Mutating a minibinder against a pentapeptide repeat protein

The target was a pentapeptide repeat protein from Lactobacillales.

Target sequence: MAAILKDHDYSFRQLAGAPFHDIQFERVNFSNANLTGADFTNCLCIDCDFSDALLKNASFESADLRGCNLQGADISGANMYFSMLEGANLQDVIYDDQTNYFKMYCPEEGPIIGYKKCFDYRIVQLLIPADARRTSATNNTCRCDKAKVLSIKDMYTNKDYDEAVAYADGNFVYRTGEWVEAKNFNPDRWVDSTGGINFFMTREEAEAYL

Starting binder sequence: LSNHEKDKLLMFDIFDELLNKAIKNGATQRQKTGLIEALEGWLEKNYPGDDEVPGIIDKLYAKIR

Modelled complex:
């Protein structure tokens, strides 16, 4: 059972390193608190306020922060891996190169060579053109609205194939040399499991999928 | 009381509440001792050598025997 804290005001408190993992917080005010290095791993945060909090080097790994207020919070060096941020207020949030998985994982501009694992251990190599929309949330999985299939190869033997069937895209078929488009592409970076062509930045990442 | 001491008492109050709710919700003995050990580690790091910390921790262990 998750421990639950409701309707508390911890604003402006000095709680550095607080071991708050695996807790459900409901309507808790952490605004302006010092939470440097605090551990929020696996937390469920419902209607919580982290505005202007010091969250340097904190862990939000696998934390559900959907709809929370993080306005002006300093998450420099924080671990955001697999955190859920849909609907969170991220206005003026402070982050840096050490904030894990907060910056877009794929390049924001320019063409991309991406990779996708399909049925029968087939790896699809994709050209995501410079004008394609692309995004990622808080992990290494990326999405785009269009791509060209450059090659399809057996994962183990590198034998060339003309087509590959996608796992989760309604049995979509990739065909070498053809363009593909996701008309349902959702540009909202923070919505998980939504419309787009999924891809990874490296073949090794795609091979490790599933 | 200094702000440093107020924060020590706040963390005790937080973990006391977490423990009370864990007991009410039928948490396992390991889950309950896990909460107490997490607070103890934090207090030892942030209040090293504090003579009151053992007593604070003993109050929590008394709730779970």
């Amino acid at each position: 059972m998750a421990a639950i804290l409701k309707d508390h005001d911890y604003s402006f408190r000095q709680l550095a390193g607080a071991p708050f993992h695996d807790i459900q917080f409901e309507r808790v005010n952490f605004s302006n608190a010092n939470l440097t290095g605090a551990d929020f791993t696996n937390c469920l945060c419902i209607d919580c306020d982290f505005s202007d909090a010091l969250l340097k080097n904190a862990s939000f790994e696998s934390a559900d922060l959907r709809g929370c207020n993080l306005q002006g919070a300093d998450i420099s060096g924080a671990n955001m891996y697999f955190s859920m941020l849909e609907g969170a207020n991220l206005q003026d949030v402070i982050y840096d190169d050490q904030t894990n998985y907060f910056k877009m994982y794929c390049p924001e501009e320019g063409p991309i060579i991406g990779y996708k694992k399909c049925f029968d251990y087939r790896i699809v190599q994709l050209l995501i053109p410079a004008d394609a929309r692309r995004t990622s949330a808080t992990n290494n999985t990326c999405r785009c609205d269009k791509a060209k299939v450059l090659s399809i190869k057996d994962m183990y033997t590198n034998k060339d194939y003309d087509e590959a069937v996608a796992y989760a895209d309604g049995n979509f078929v990739y065909r070498t040399g053809e363009w593909v488009e996701a008309k349902n592409f959702n540009p909202d970076r923070w919505v998980d499991s939504t419309g787009g062509i999924n891809f990874f930045m490296t073949r090794e990442e795609a091979e490790a999928y599933l | 009381l200094s702000n440093h001491e107020k924060d020590k008492l706040l963390m005790f109050d937080i973990f006391d509440e977490l423990l009370n709710k864990a007991i009410k919700n039928g948490a396992t003995q390991r889950q309950k001792t896990g909460l107490i050990e997490a607070l103890e580690g934090w207090l030892e790091k942030n209040y090293p050598g504090d003579d009151e910390v053992p007593g604070i921790i003993d109050k929590l262990y008394a709730k779970i025997r």

All structures and changes in binding described here came from computation, not experiment.

Variant 1. A38I enlarged the binder's Ala38, which lay in helix 2 against target Pro19. The sequence containing A38I was predicted to bind far more loosely than the starting design, which remained the baseline. No reliable bound structure emerged. Alanine probably let the helix approach the proline ring closely, leaving too little room for a branched isoleucine.

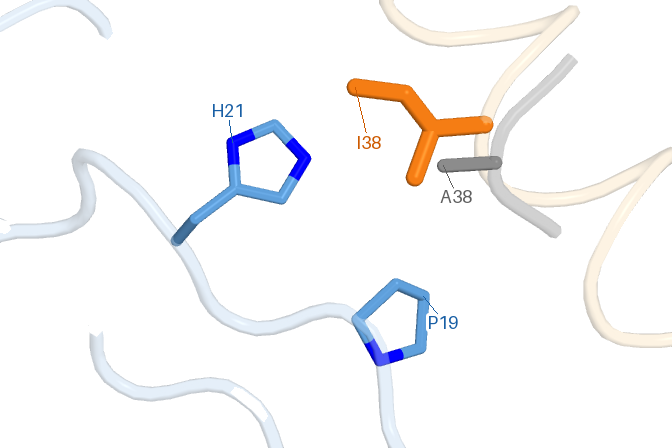
A38I near target Pro19 and His21, with the old side chain in gray, the new one in orange and target residues in blue. Each close-up shows one of several predicted models, with close polar atoms joined by dashes; the description keeps to bonds found in a majority of the models.

Variant 2. N3E put a negative charge at the binder's Asn3, a helix 1 residue with no consistent target contact. With this mutation, binding was expected to be better, and the variant became the baseline. Glu3 had no consistent contact either. Binder Leu35 gained one with target Ala3, while binder Lys6 lost its backbone hydrogen bond to target Arg13. These shifts did not clearly explain the gain, though longer-range attraction to Arg13 may have helped.

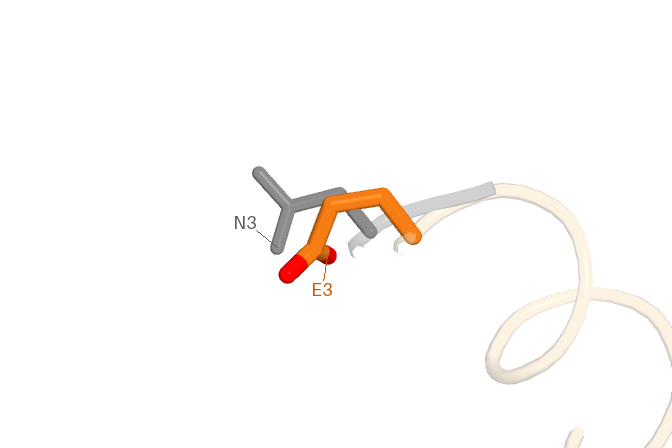
N3E on the binder, with no target residue near enough to be drawn.

Variant 3. I14V shortened the binder's Ile14, which rested on target Tyr10 and Phe20 from helix 1. Per the model, binding fell far below the baseline, and isoleucine was kept. The variant could not be placed on the target with confidence. Valine is only one carbon smaller, which suggested that the fit against these aromatic rings depended on isoleucine's full reach.

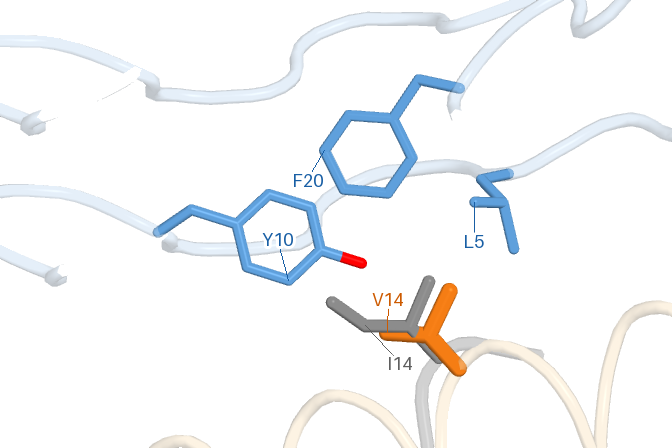
I14V with target Leu5, Tyr10 and Phe20.

Variant 4. A27F added an aromatic ring at the binder's Ala27, a loop residue that only grazed target Ala2. The sequence containing it had about the same predicted affinity as the baseline and was not carried forward. Phe27 lay against target Met1, Ala2 and Ala3, and binder Lys21 gained a hydrogen bond to the backbone of target Ile4. However, binder Asn25 lost its hydrogen bond to the backbone of target Ala2, and binder Leu35 left target Ala3. The gains and losses may have cancelled.

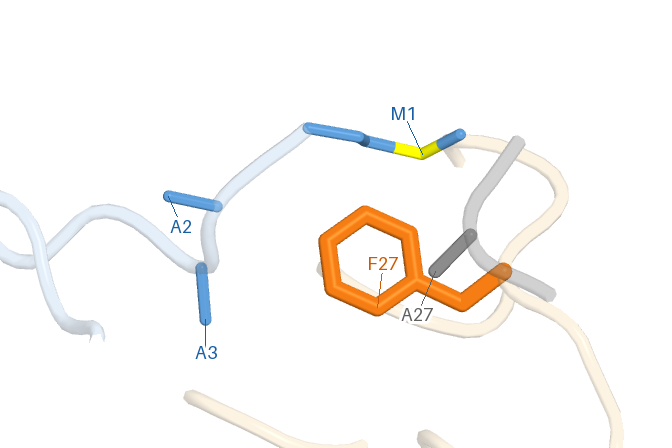
A27F beside target Met1, Ala2 and Ala3.

Variant 5. L10F replaced the binder's Leu10, in helix 1, which sat against target Tyr10 and Arg13. With phenylalanine there, binding was expected to be much poorer, so the baseline stood. The modelled complex was too uncertain for contacts to be read. Although both residues are hydrophobic, a broad, rigid ring probably did not fit the space that leucine filled.

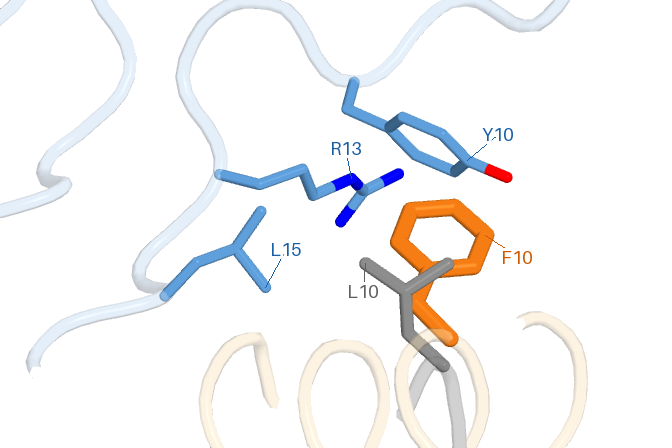
L10F with target Tyr10, Arg13 and Leu15.

Variant 6. L18V trimmed the binder's Leu18, a helix 1 residue touching target Ala3, Ile4, Leu5 and Ile23. Modelled binding moved upward, and L18V joined N3E in the baseline. Val18 kept these partners except Ile4, which binder Lys21 now touched and engaged through a hydrogen bond to the target backbone. Binder Glu3 formed a salt bridge with target Arg13, while binder Leu35 lost target Ala3. The smaller hydrophobic side chain may have let the helix settle better along the target.

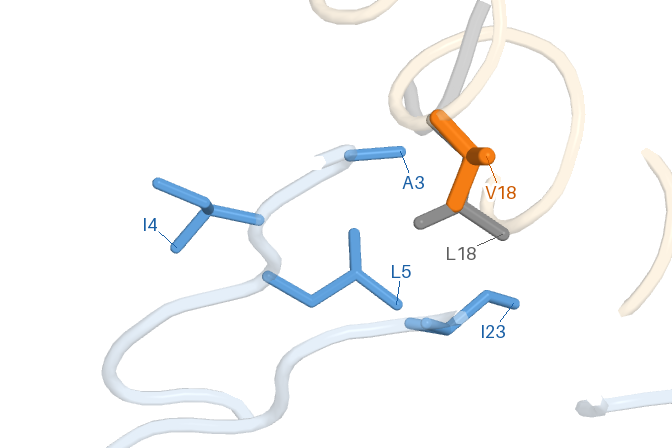
L18V among target Ala3, Ile4, Leu5 and Ile23.

Variant 7. L10Y put tyrosine in place of the binder's Leu10, still in contact with target Tyr10 and Arg13. The sequence containing L10Y was computed to bind far more loosely than the baseline and was set aside. The new tyrosine touched the same residues, and binder Ile14 gained target Leu5, so the contacts alone did not explain the drop. Together with L10F, the result suggested that an aromatic ring fitted this site poorly.

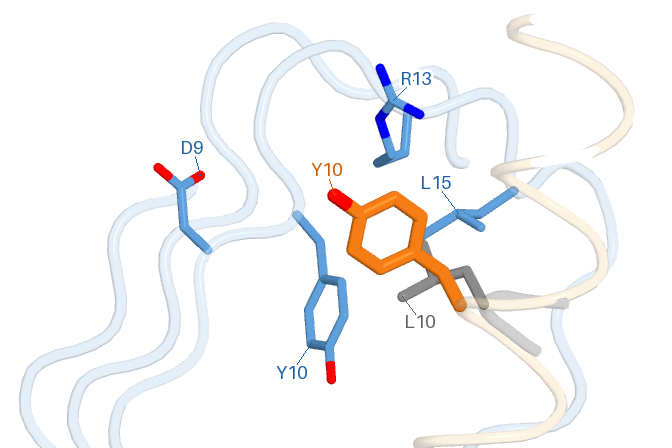
L10Y with target Asp9, Tyr10, Arg13 and Leu15.

Variant 8. K6E reversed the charge of the binder's Lys6, in helix 1, which only brushed target Arg13. With this mutation, binding was predicted to be poorer, and the baseline kept lysine. Glu6 made a backbone hydrogen bond to Arg13, but the salt bridge between binder Glu3 and that arginine disappeared. An added acid near a positive target residue can look attractive, yet here it may have disturbed a more useful pairing.

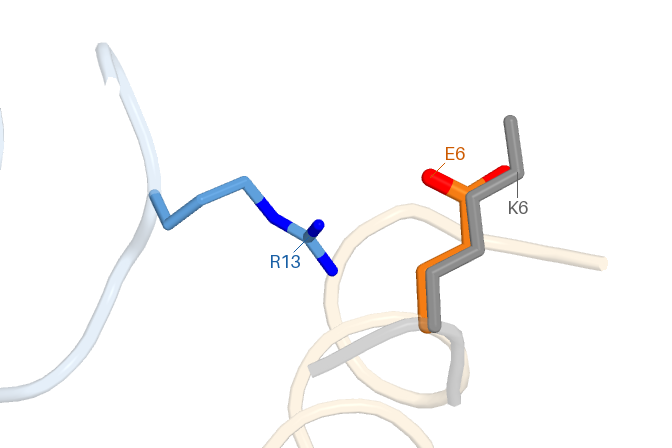
K6E next to target Arg13.

Variant 9. W42T replaced the binder's Trp42, in helix 2, which covered target Gly17 and Pro19 and hydrogen-bonded to the backbone of target Ala16. Per the model, binding moved sharply downward from the baseline, and tryptophan stayed. No dependable binding arrangement was found. Threonine can form hydrogen bonds, but it was probably too short to reach this target loop and offered no flat ring to lay over it.

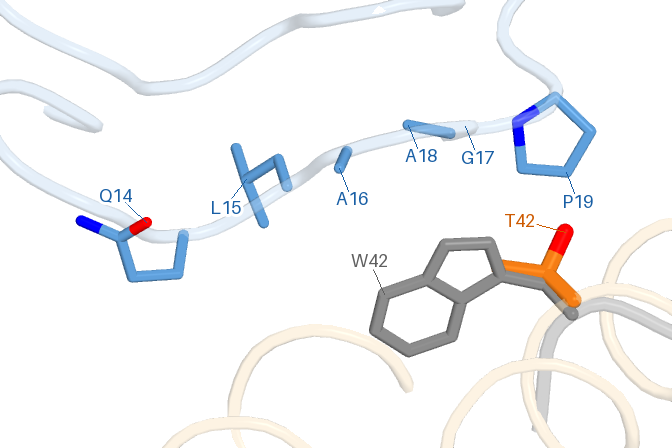
W42T, laid onto the baseline's pose, with target residues Gln14 through Pro19.

Variant 10. L35A cut back the binder's Leu35, a helix 2 residue then touching target Met1. The sequence containing L35A was predicted to hold the target more loosely, leaving the baseline unchanged. Ala35 made no lasting target contact, and binder Lys21 no longer rested against target Ile4. Leucine's length probably supplied useful hydrophobic contact near the start of the target chain.

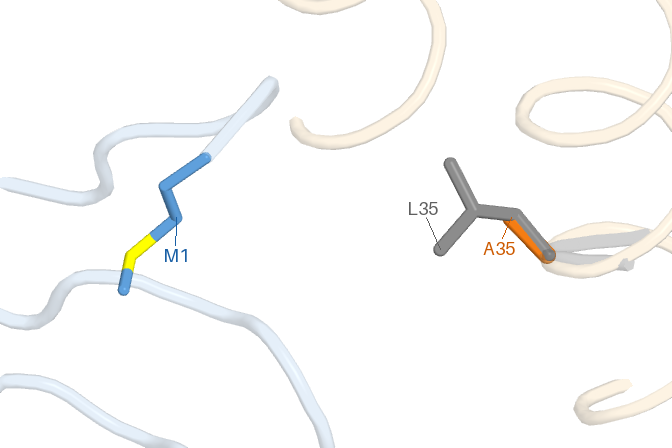
L35A near target Met1.

Variant 11. A38W placed the largest side chain at the binder's Ala38, opposite target Pro19. With tryptophan there, binding was expected to be far poorer than the baseline, and alanine was retained. The prediction gave no trustworthy placement of the binder. As with A38I, the likely cause was excess bulk where helix 2 ran close to the target.

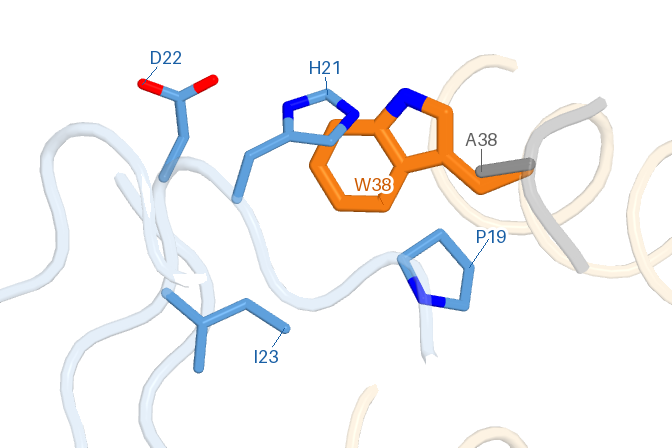
A38W with target Pro19, His21, Asp22 and Ile23.

Variant 12. W42M put a flexible hydrophobic chain in place of the binder's Trp42, which contacted target Ala16, Gly17 and Pro19. Computed binding dropped steeply relative to the baseline, and the mutation was discarded. The bound structure was again uncertain. Methionine is longer than threonine but lacks both the indole ring and its hydrogen-bond donor, so the site seemed to need more than hydrophobicity alone.

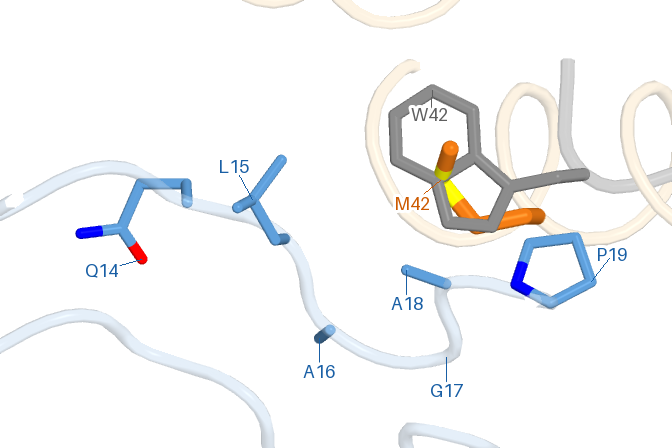
W42M alongside target residues Gln14 through Pro19.

Variant 13. D7T removed the charge of the binder's Asp7, a helix 1 residue that formed a salt bridge with target Arg13 and touched target Gln14. The sequence containing D7T was predicted to bind far more tightly and became the baseline. Thr7 hydrogen-bonded to the backbone of Gln14. Binder Leu10 took over from Met11 in touching target Leu15, and binder Asn25 and Leu35 gained contacts with target Ala2 and Ala3, respectively. Binder Glu3 lost its salt bridge, and binder Lys21 its hydrogen bond to target Ile4. Stripping water from a charged group is costly, and the aspartate may have cost more than its salt bridge returned.

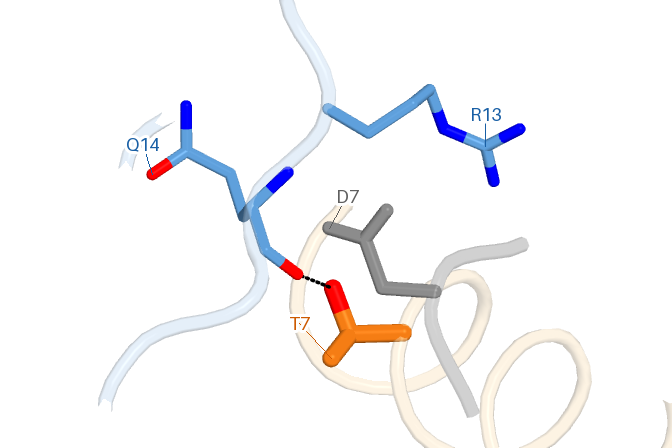
D7T with target Arg13 and Gln14.

Variant 14. T7A reduced the binder's Thr7, hydrogen-bonded to the backbone of target Gln14, to a methyl side chain. With this mutation, binding was expected to be comparable, and the baseline kept threonine. Ala7 only skimmed Gln14, while binder Met11 regained target Leu15. Because the hydrogen bond appeared dispensable, the benefit of D7T probably came mostly from removing aspartate.

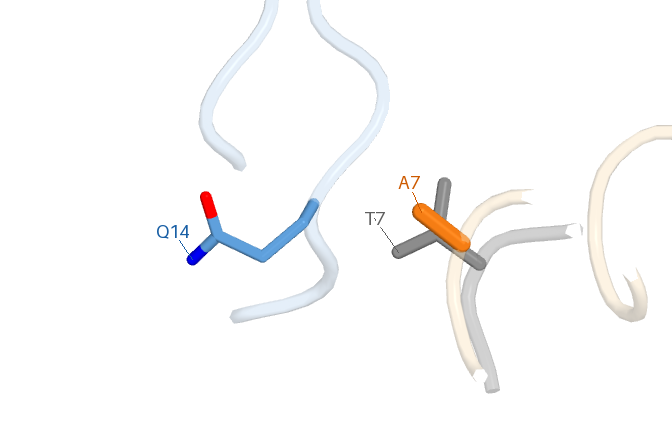
T7A beside target Gln14.

Variant 15. I14V was applied again, now with L18V and D7T present and the binder's Ile14 still against target Tyr10 and Phe20. Per the model, binding moved downward from the baseline, so isoleucine remained. Val14 kept Tyr10 but lost Phe20, and binder Leu10 lost target Leu15. This supported the idea that valine was too short. The penalty was milder than before, perhaps because the rest of the interface now held the binder in place better.

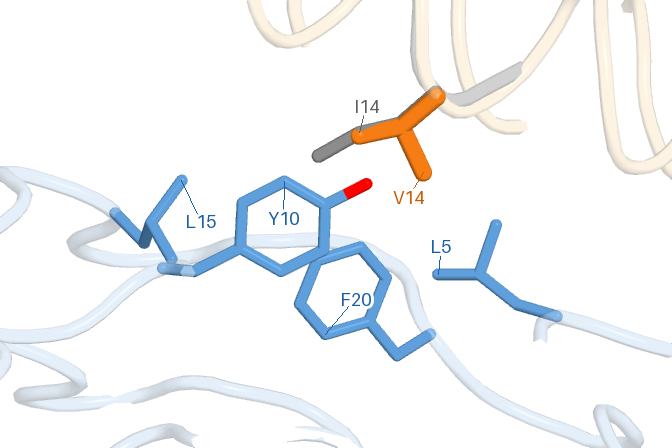
I14V with target Leu5, Tyr10, Leu15 and Phe20.

Variant 16. K21S shortened the binder's Lys21, in helix 1, which by then made only glancing contact with target Ala2, Ile4 and Lys6. The sequence containing K21S was predicted to bind about as tightly as the baseline and was not adopted. Ser21 hydrogen-bonded to the backbones of target Ala2 and Ile4 and nestled against the latter. These bonds may simply have replaced equivalent ones to water.

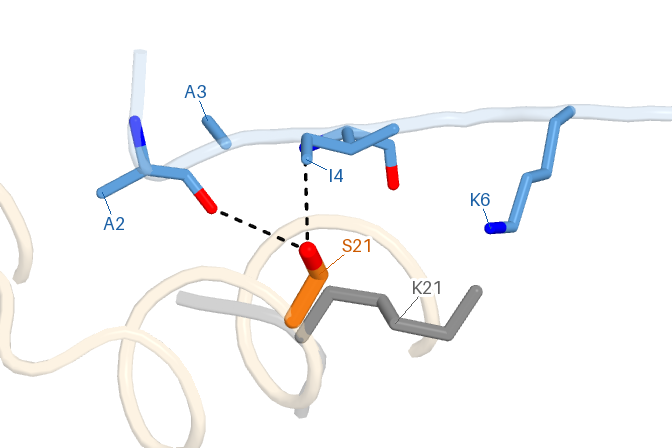
K21S with target Ala2, Ala3, Ile4 and Lys6.

The best design overall was variant 13, which carried N3E, D7T and L18V. It was predicted to bind far better than the starting design, and its interface was modelled with confidence.

Final binder sequence: LSEHEKTKLLMFDIFDEVLNKAIKNGATQRQKTGLIEALEGWLEKNYPGDDEVPGIIDKLYAKIR

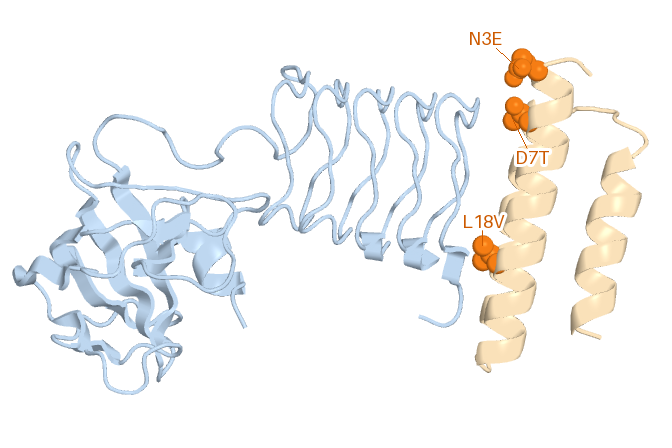
The whole final complex, with the target in pale blue, the binder in pale orange and the side chains changed by N3E, D7T and L18V as orange spheres.

The predictions favored a closely fitted hydrophobic face on binder helix 1. Position 10 preferred leucine to aromatic rings against target Tyr10, Arg13 and Leu15. Position 14 needed the reach of isoleucine to span target Tyr10 and Phe20, whereas position 18 did better with compact valine against target Ala3, Leu5 and Ile23. Binder Met11 and Phe15 also met target Pro19 and Phe20, and binder Glu17 and Asn25 hydrogen-bonded to target His8 and the Ala2 backbone, respectively, but these positions were never varied.

On binder helix 2, the predictions favored leucine at 35 for hydrophobic reach, a small alanine at 38 against target Pro19, and tryptophan at 42 across target Ala16, Gly17 and Pro19. Near the binder's N terminus, they favored glutamate over asparagine at 3, lysine over glutamate at 6, and a small, uncharged residue in place of aspartate at 7. Extra contacts from binder positions 21 and 27 brought no clear predicted gain. The changes most worth avoiding were an aromatic ring at 10, a shorter side chain at 14, added bulk at 38 and loss of the tryptophan at 42.